How does a small helical protein grip a surface that mixes acidic side chains, exposed backbone and hydrophobic patches? Such a site offers salt bridges, hydrogen bonds and nonpolar packing, but each must compete with water. Here the surface belongs to the glycine cleavage system H protein, and the binder has 67 residues.

Target: MTSVRYTKDHEYVRVEGDVAVVGISDYAQQQLGDVVFVELPEIGKVVTKGGEAAVVESVKAASEVYAPLSGEVVEVNSELEGAPGLVNEAPEGKGWFMKLKLSNPAELDELLNEHAYKDFLDTLA

Starting binder: SPEEAARLRRVLERPLEVVTRSQSLRKFDLAIENLEDLIRKHPEFRDVIEDILRRAKEARARVAAAQ

Structure prediction before any mutation:
């Protein structure tokens, strides 16, 4: 299915078959400003939920991207090498970061659905 | 600020290195377009970004000549 889940650190997950597509939310890219570089993980890297997975650099700031779920990196979006602005243009579309083959699918239940994420954002004033 | 400009220069060195190592004319073209857009959006950093842009164009020319 294509439902999107979120972390409180503003990563998103969209499950496509047995892999999870990961990136940063629209809120996150707005807070960062113009993205100039994304440091993506190596294919084959094993990450744990909450562990460091990537770094986003913008004109004004840097931010860690934490793995929303445990798994193995099976694909990275190499288009971001030349076009990091895709993260701003289409964060939850063409601006995706990586795909994880999940090692613990039950972790999905710990993530916020779209409604809960919107409620969470409202608390950030 | 000089501090912000220095940081941006260091940050922009990373994507220039990655794109150069790719040897991909398409990725160079994307990077050049992105840098041109950054200049329009951030004229206060024009000198820094133009230096990176010039270097990207020079690297692209070398790759194109080798192919």

All complexes here are modeled, and all binding outcomes are predicted from them rather than measured. Every substitution is in the binder, and each mutant is built on and compared with the baseline, the best design so far.

What happens when R7Y puts an aromatic ring in the first helix?

Prediction: The model rates binding less likely. Binder Arg7 forms a salt bridge with target Glu57 and hydrogen bonds to the backbone of target Ser58, Val59 and Ala61. Tyrosine still finds backbone partners and lies against target Lys60 and Ala61, but it cannot supply the charge, which may explain the decline.

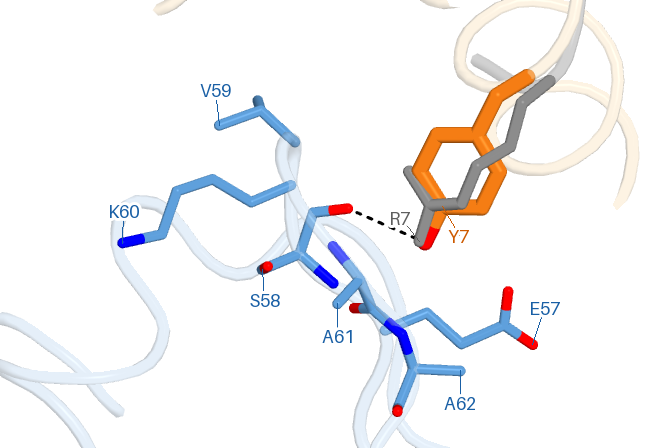
R7Y beside target Glu57 through Ala62, with the old side chain gray, the new one orange and target residues blue. The close-ups each come from a single predicted structure, whose polar contacts are dashed; the text counts only contacts that most of the models share.

How does L38M, in the second helix, fare?

Prediction: This mutant is far less likely to bind, by the model. Methionine touches target Val36 as leucine does, but binder Lys41 loses its salt bridge to target Asp34. The flexible, unbranched chain may hold this region less firmly.

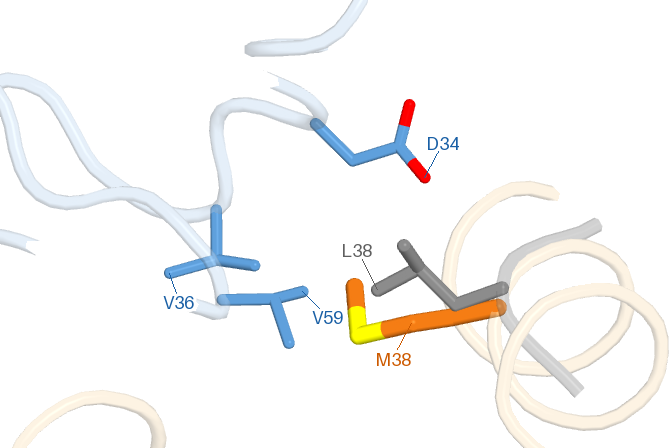
L38M with target Asp34, Val36 and Val59.

What does the aliphatic substitution R7L do?

Prediction: Modeled chances of binding fall sharply, and the complex has no reliable arrangement from which to read contacts. Leucine's side chain offers neither charge nor hydrogen bonds, so it presumably cannot stand in for arginine on the polar patch around target Glu57.

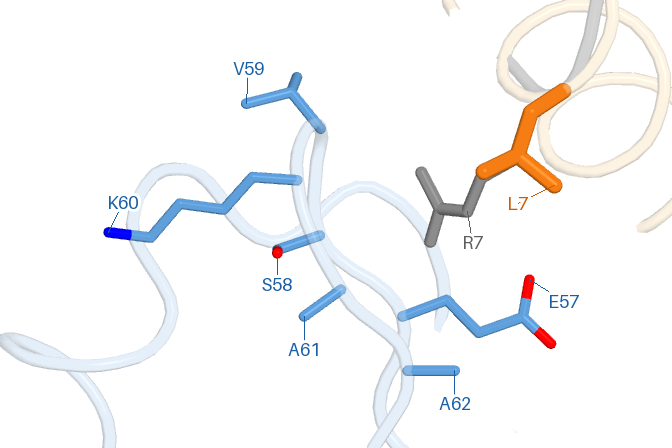
R7L with target Glu57 through Ala62.

Does H42N, in the loop after the second helix, matter?

Prediction: Binding is about as likely as before, by the model, and the baseline stays. Asparagine keeps histidine's hydrogen bond to target Asp34 and its contact with target Val59. Binder Lys41 trades its salt bridge with that aspartate for packing.

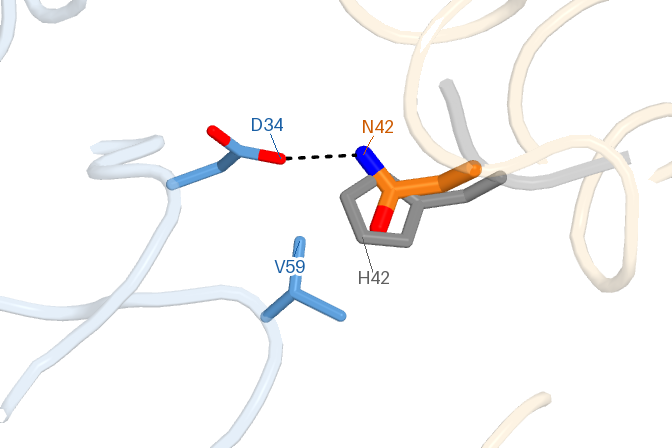
H42N with target Asp34 and Val59.

What comes of K27Y+N34Q in the second helix?

Prediction: The model sees little difference, so neither is kept. Binder residue 27 gives up a salt bridge with target Glu81 to rest on target Gly82. Binder residue 34 leaves target Pro84 and hydrogen bonds to the backbone of target Val35. Other contacts shift too, and gains and losses may cancel.

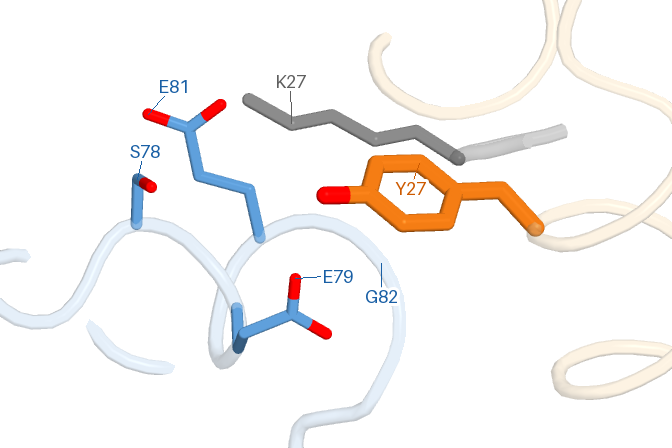
K27Y with target Ser78, Glu79, Glu81 and Gly82.

How does the first helix respond to R14N+P15A?

Prediction: The mutant is more likely to bind, by the model, and becomes the baseline. Both positions still touch target Phe37, and binder Val11 joins them, although binder Arg14's salt bridge to target Glu39 disappears. Alanine restores a backbone NH that proline lacks and may let the helix settle better, but the two substitutions cannot be judged separately.

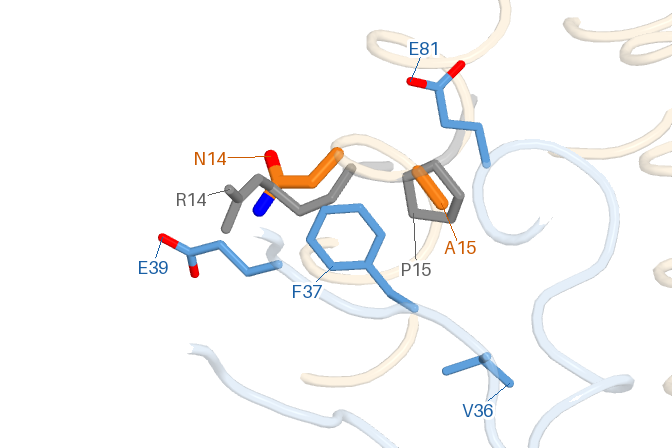
R14N+P15A with target Val36, Phe37, Glu39 and Glu81.

What is the effect of R7K, which keeps the positive charge?

Prediction: Binding becomes less likely in the model. Lysine only grazes target Glu57, Ala61 and Ala62, without arginine's salt bridge or backbone hydrogen bonds. Together with tyrosine and leucine, this suggests that the site needs the guanidinium group, which combines charge with a fan of hydrogen-bond donors.

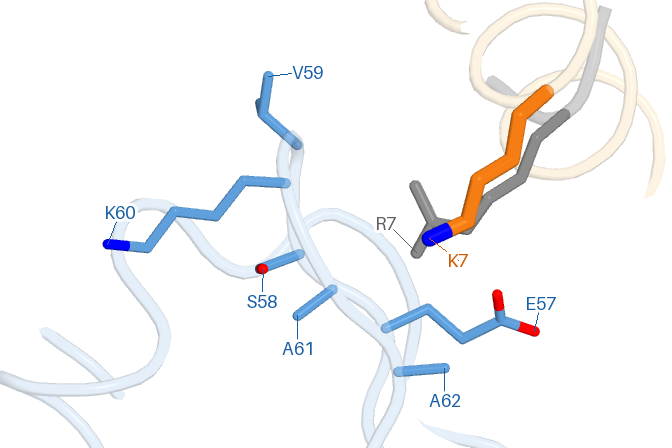
R7K with target Glu57 through Ala62.

What follows from the larger hydrophobic side chain of L38F?

Prediction: The model finds this mutant much less likely to bind. Phenylalanine still meets target Val36, but binder Val11 replaces Leu12 against that valine. As methionine also fares badly, leucine's particular shape seems to matter more than hydrophobicity alone.

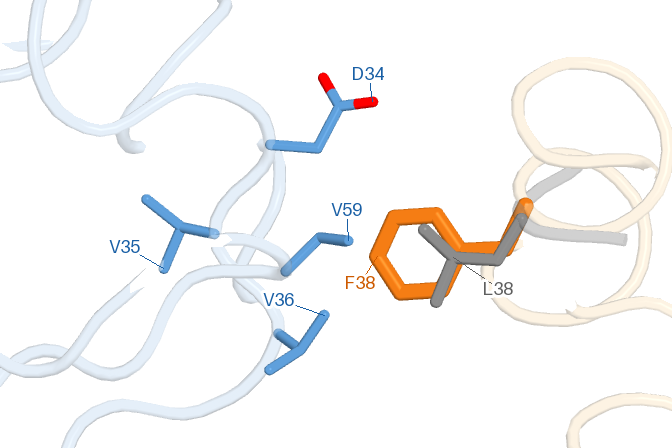
L38F with target Asp34, Val35, Val36 and Val59.

How does shortening a first-helix side chain with L8A turn out?

Prediction: Binding is far less likely, by the model. Binder Leu8 only brushes target Val36 and Val59, and alanine makes no lasting contact. Binder Val11 also shifts from target Phe37 to Val36. So faint a contact hardly explains the drop; leucine may also support the binder's own packing.

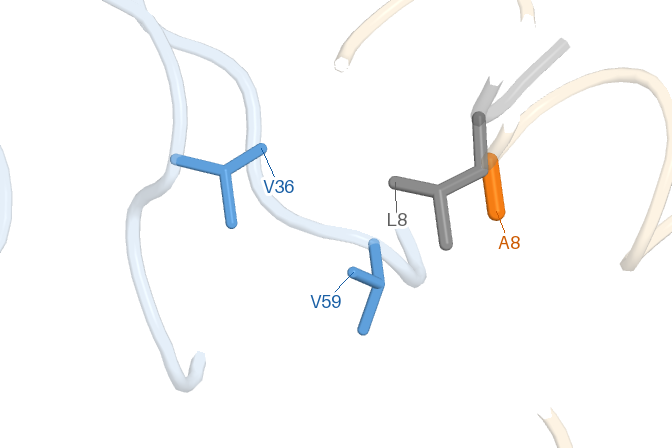
L8A with target Val36 and Val59.

What does V18R+V19H do near target Glu81?

Prediction: The modeled likelihood of binding drops steeply. Binder Arg18 keeps valine's contact with target Phe37 and gains a salt bridge to target Glu81, while His19, like Val19, scarcely reaches the target. However, the backbone hydrogen bond between binder Ala31 and target Gly82 breaks. Added bulk from either substitution may disturb the fit.

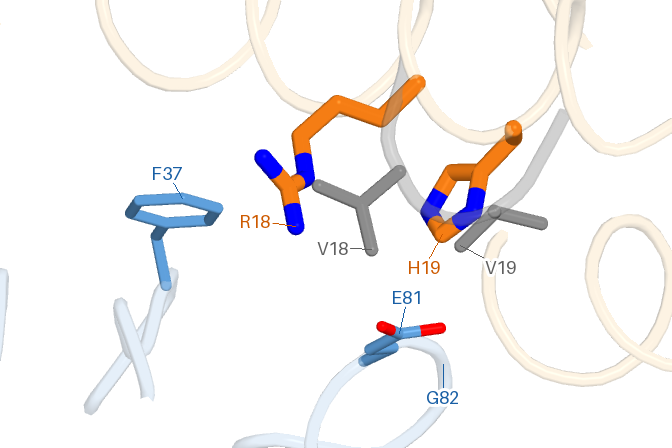
V18R+V19H with target Phe37, Glu81 and Gly82.

How does the combination N14I+L38F compare?

Prediction: By the model, it is much less likely to bind. Binder Ile14 touches target Phe37 as asparagine does, and binder Leu12 again loses target Val36. L38F alone causes a large decline, so this says little about isoleucine except that it provides no rescue.

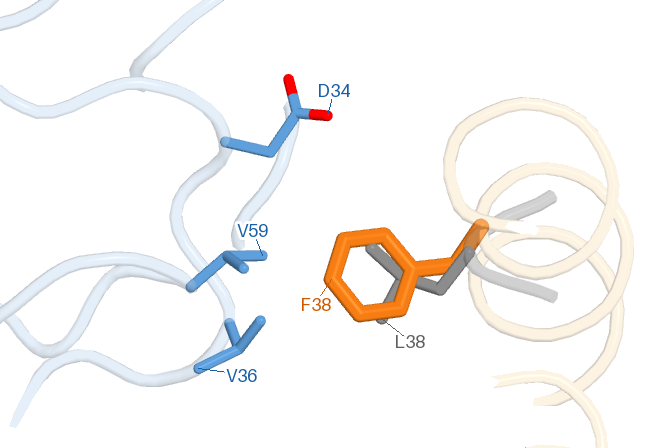
L38F with target Asp34, Val36 and Val59.

What does exchanging one base for another, K27R, bring?

Prediction: The model judges binding less likely. Arginine keeps lysine's salt bridge with target Glu81, adds one with target Glu79 and hydrogen bonds to target Ser78. The richer contacts do not explain the result, though exposed polar pairs often gain little over contact with water.

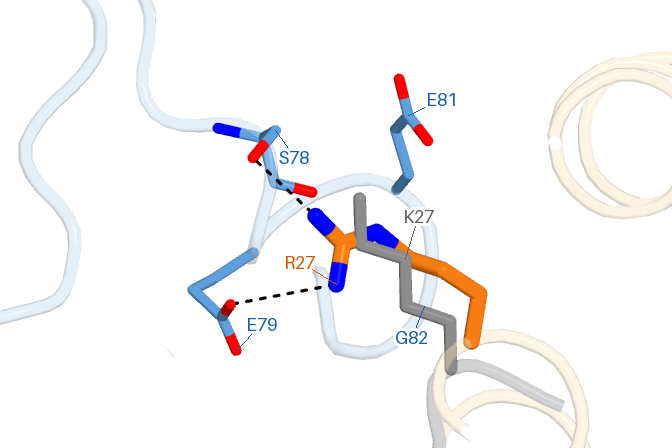
K27R with target Ser78, Glu79, Glu81 and Gly82.

And what if K27N removes that charge?

Prediction: Modeled chances of binding are essentially unchanged, and lysine stays. Asparagine lies against target Gly82 and makes no salt bridge to target Glu81. As the Tyr27 mutant also suggests, that ion pair appears dispensable.

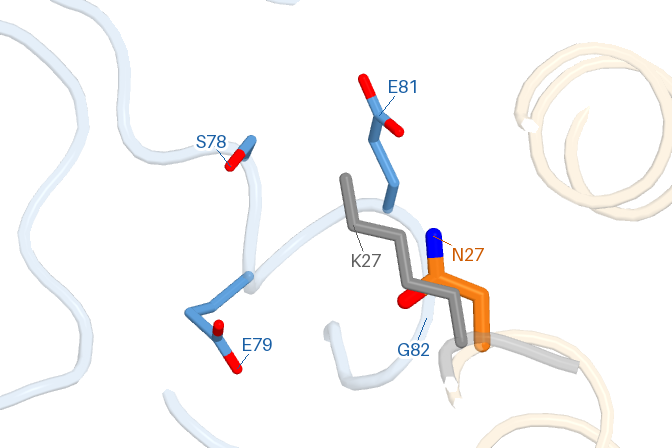
K27N with target Ser78, Glu79, Glu81 and Gly82.

How does N34M affect the second helix's fit?

Prediction: Binding is more likely, by the model, and Met34 enters the baseline. In the preceding complex, binder Asn34 only skims target Gly82, Pro84 and Gly85, whereas methionine settles against Pro84. A long nonpolar side chain plausibly covers the proline ring better than a polar amide.

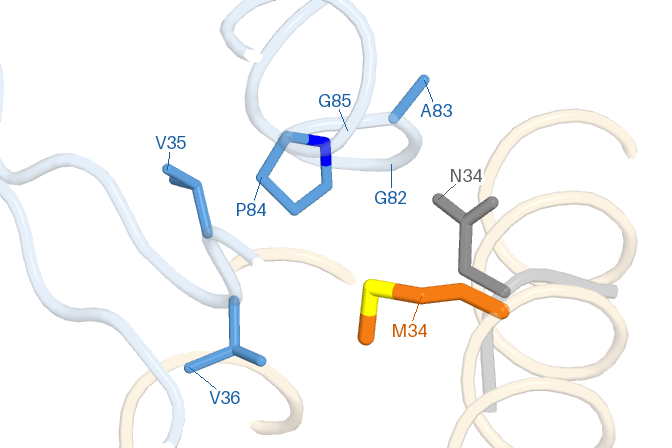
N34M with target Val35, Val36 and Gly82 through Gly85.

What results from N14R+A15V, opposite target Phe37?

Prediction: This pair makes binding far less likely in the model. Both residues touch that ring, and binder Arg14 regains its salt bridge with target Glu39. Yet binder Lys27 and Ala31 lose their hydrogen bonds to the backbone of target Ser78 and Gly82, respectively. Branched valine may fit poorly, but it is not tested alone.

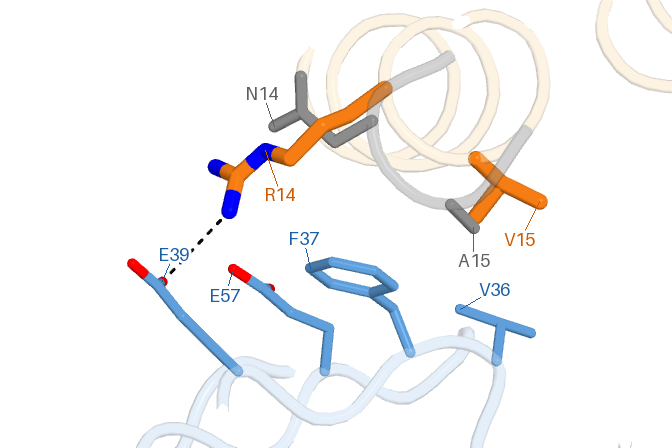
N14R+A15V with target Val36, Phe37, Glu39 and Glu57.

What does A15R do on its own?

Prediction: The mutant is much less likely to bind, by the model. Arginine reaches beyond target Phe37 to Pro84 and the backbone of Gly82. Meanwhile binder Asn14 leaves the phenylalanine, and the same hydrogen bonds from binder Lys27 and Ala31 vanish. The long side chain probably pushes its neighbors out of position.

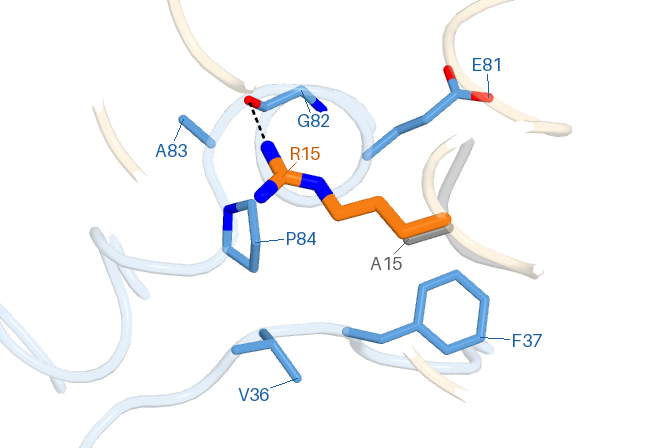
A15R with target Val36, Phe37 and Glu81 through Pro84.

How does L12I+F45A, in the first helix and the loop, perform?

Prediction: The model puts its chances of binding far lower. Binder Ile12 retains leucine's contact with target Val36, but Ala45 cannot reach target Val59 as Phe45 does. Binder Lys27 also loses its hydrogen bond to target Ser78. The missing ring is a plausible cause, though isoleucine may contribute.

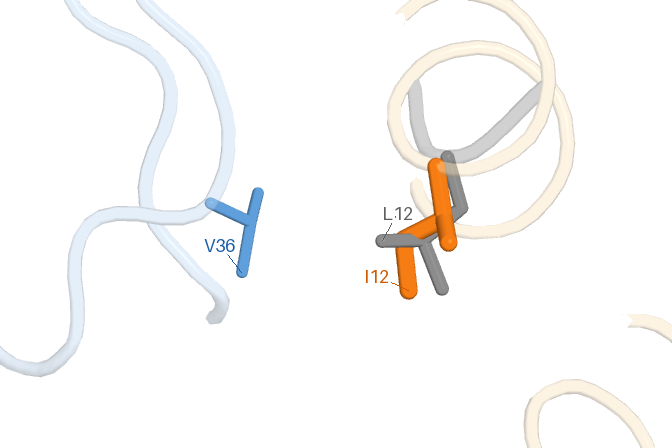
L12I with target Val36.

What is the outcome of N14R+H42Y?

Prediction: Binding becomes more likely, by the model, and both substitutions are kept. Binder Tyr42 preserves histidine's hydrogen bond to target Asp34 and contact with target Val59, and also packs against the aspartate. Binder Arg14 rests on target Phe37 without a salt bridge. The larger ring may help, but neither substitution is isolated. Since Arg14 is tolerated here, Val15 is the likelier culprit in N14R+A15V.

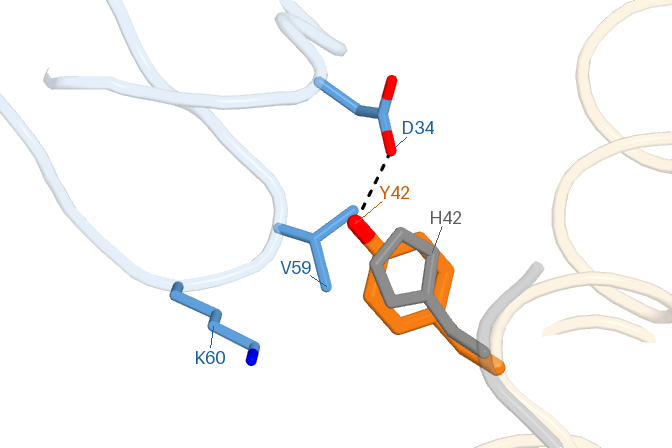
H42Y with target Asp34, Val59 and Lys60.

This mutant is the best design overall. It differs from the start by P15A+N34M+H42Y, position 14 having returned to arginine. The model rates it far more likely to bind than the starting binder and is confident of its interface.

Final binder: SPEEAARLRRVLERALEVVTRSQSLRKFDLAIEMLEDLIRKYPEFRDVIEDILRRAKEARARVAAAQ

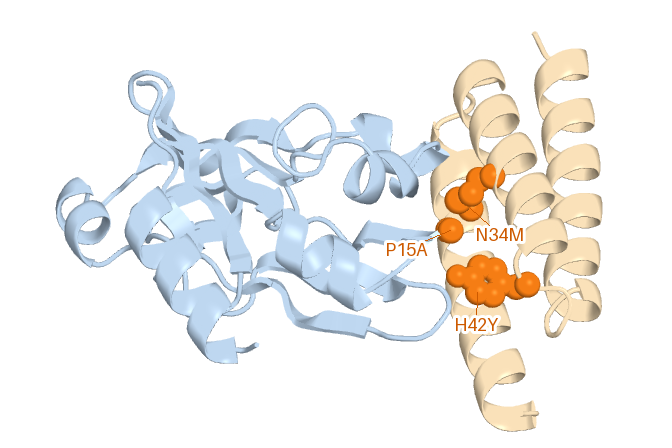
The final complex, with the target pale blue, the binder pale orange and side chains that differ from the start as orange spheres.

What, then, does this target want? The predictions favor arginine at binder position 7, pairing with target Glu57 and the adjoining backbone. They favor a closely fitted hydrophobic surface over target Val36 and Val59, supplied by binder Leu8, Leu38 and probably Leu12 and Phe45. Against target Phe37 they favor small alanine at binder position 15, with Val11 and Val18 alongside. Binder position 34 does best with methionine on target Pro84, and position 42 with a hydrogen-bonding side chain facing target Asp34, tyrosine in the best design. Binder positions 14 and 27 are more forgiving, though Arg27 is disfavored.

The predictions argue against replacing binder Arg7, reshaping Leu38, shortening Leu8 or adding bulk around positions 15, 18 and 19. Extra salt bridges at the edge of the site are no sure gain, and fit appears to count for more.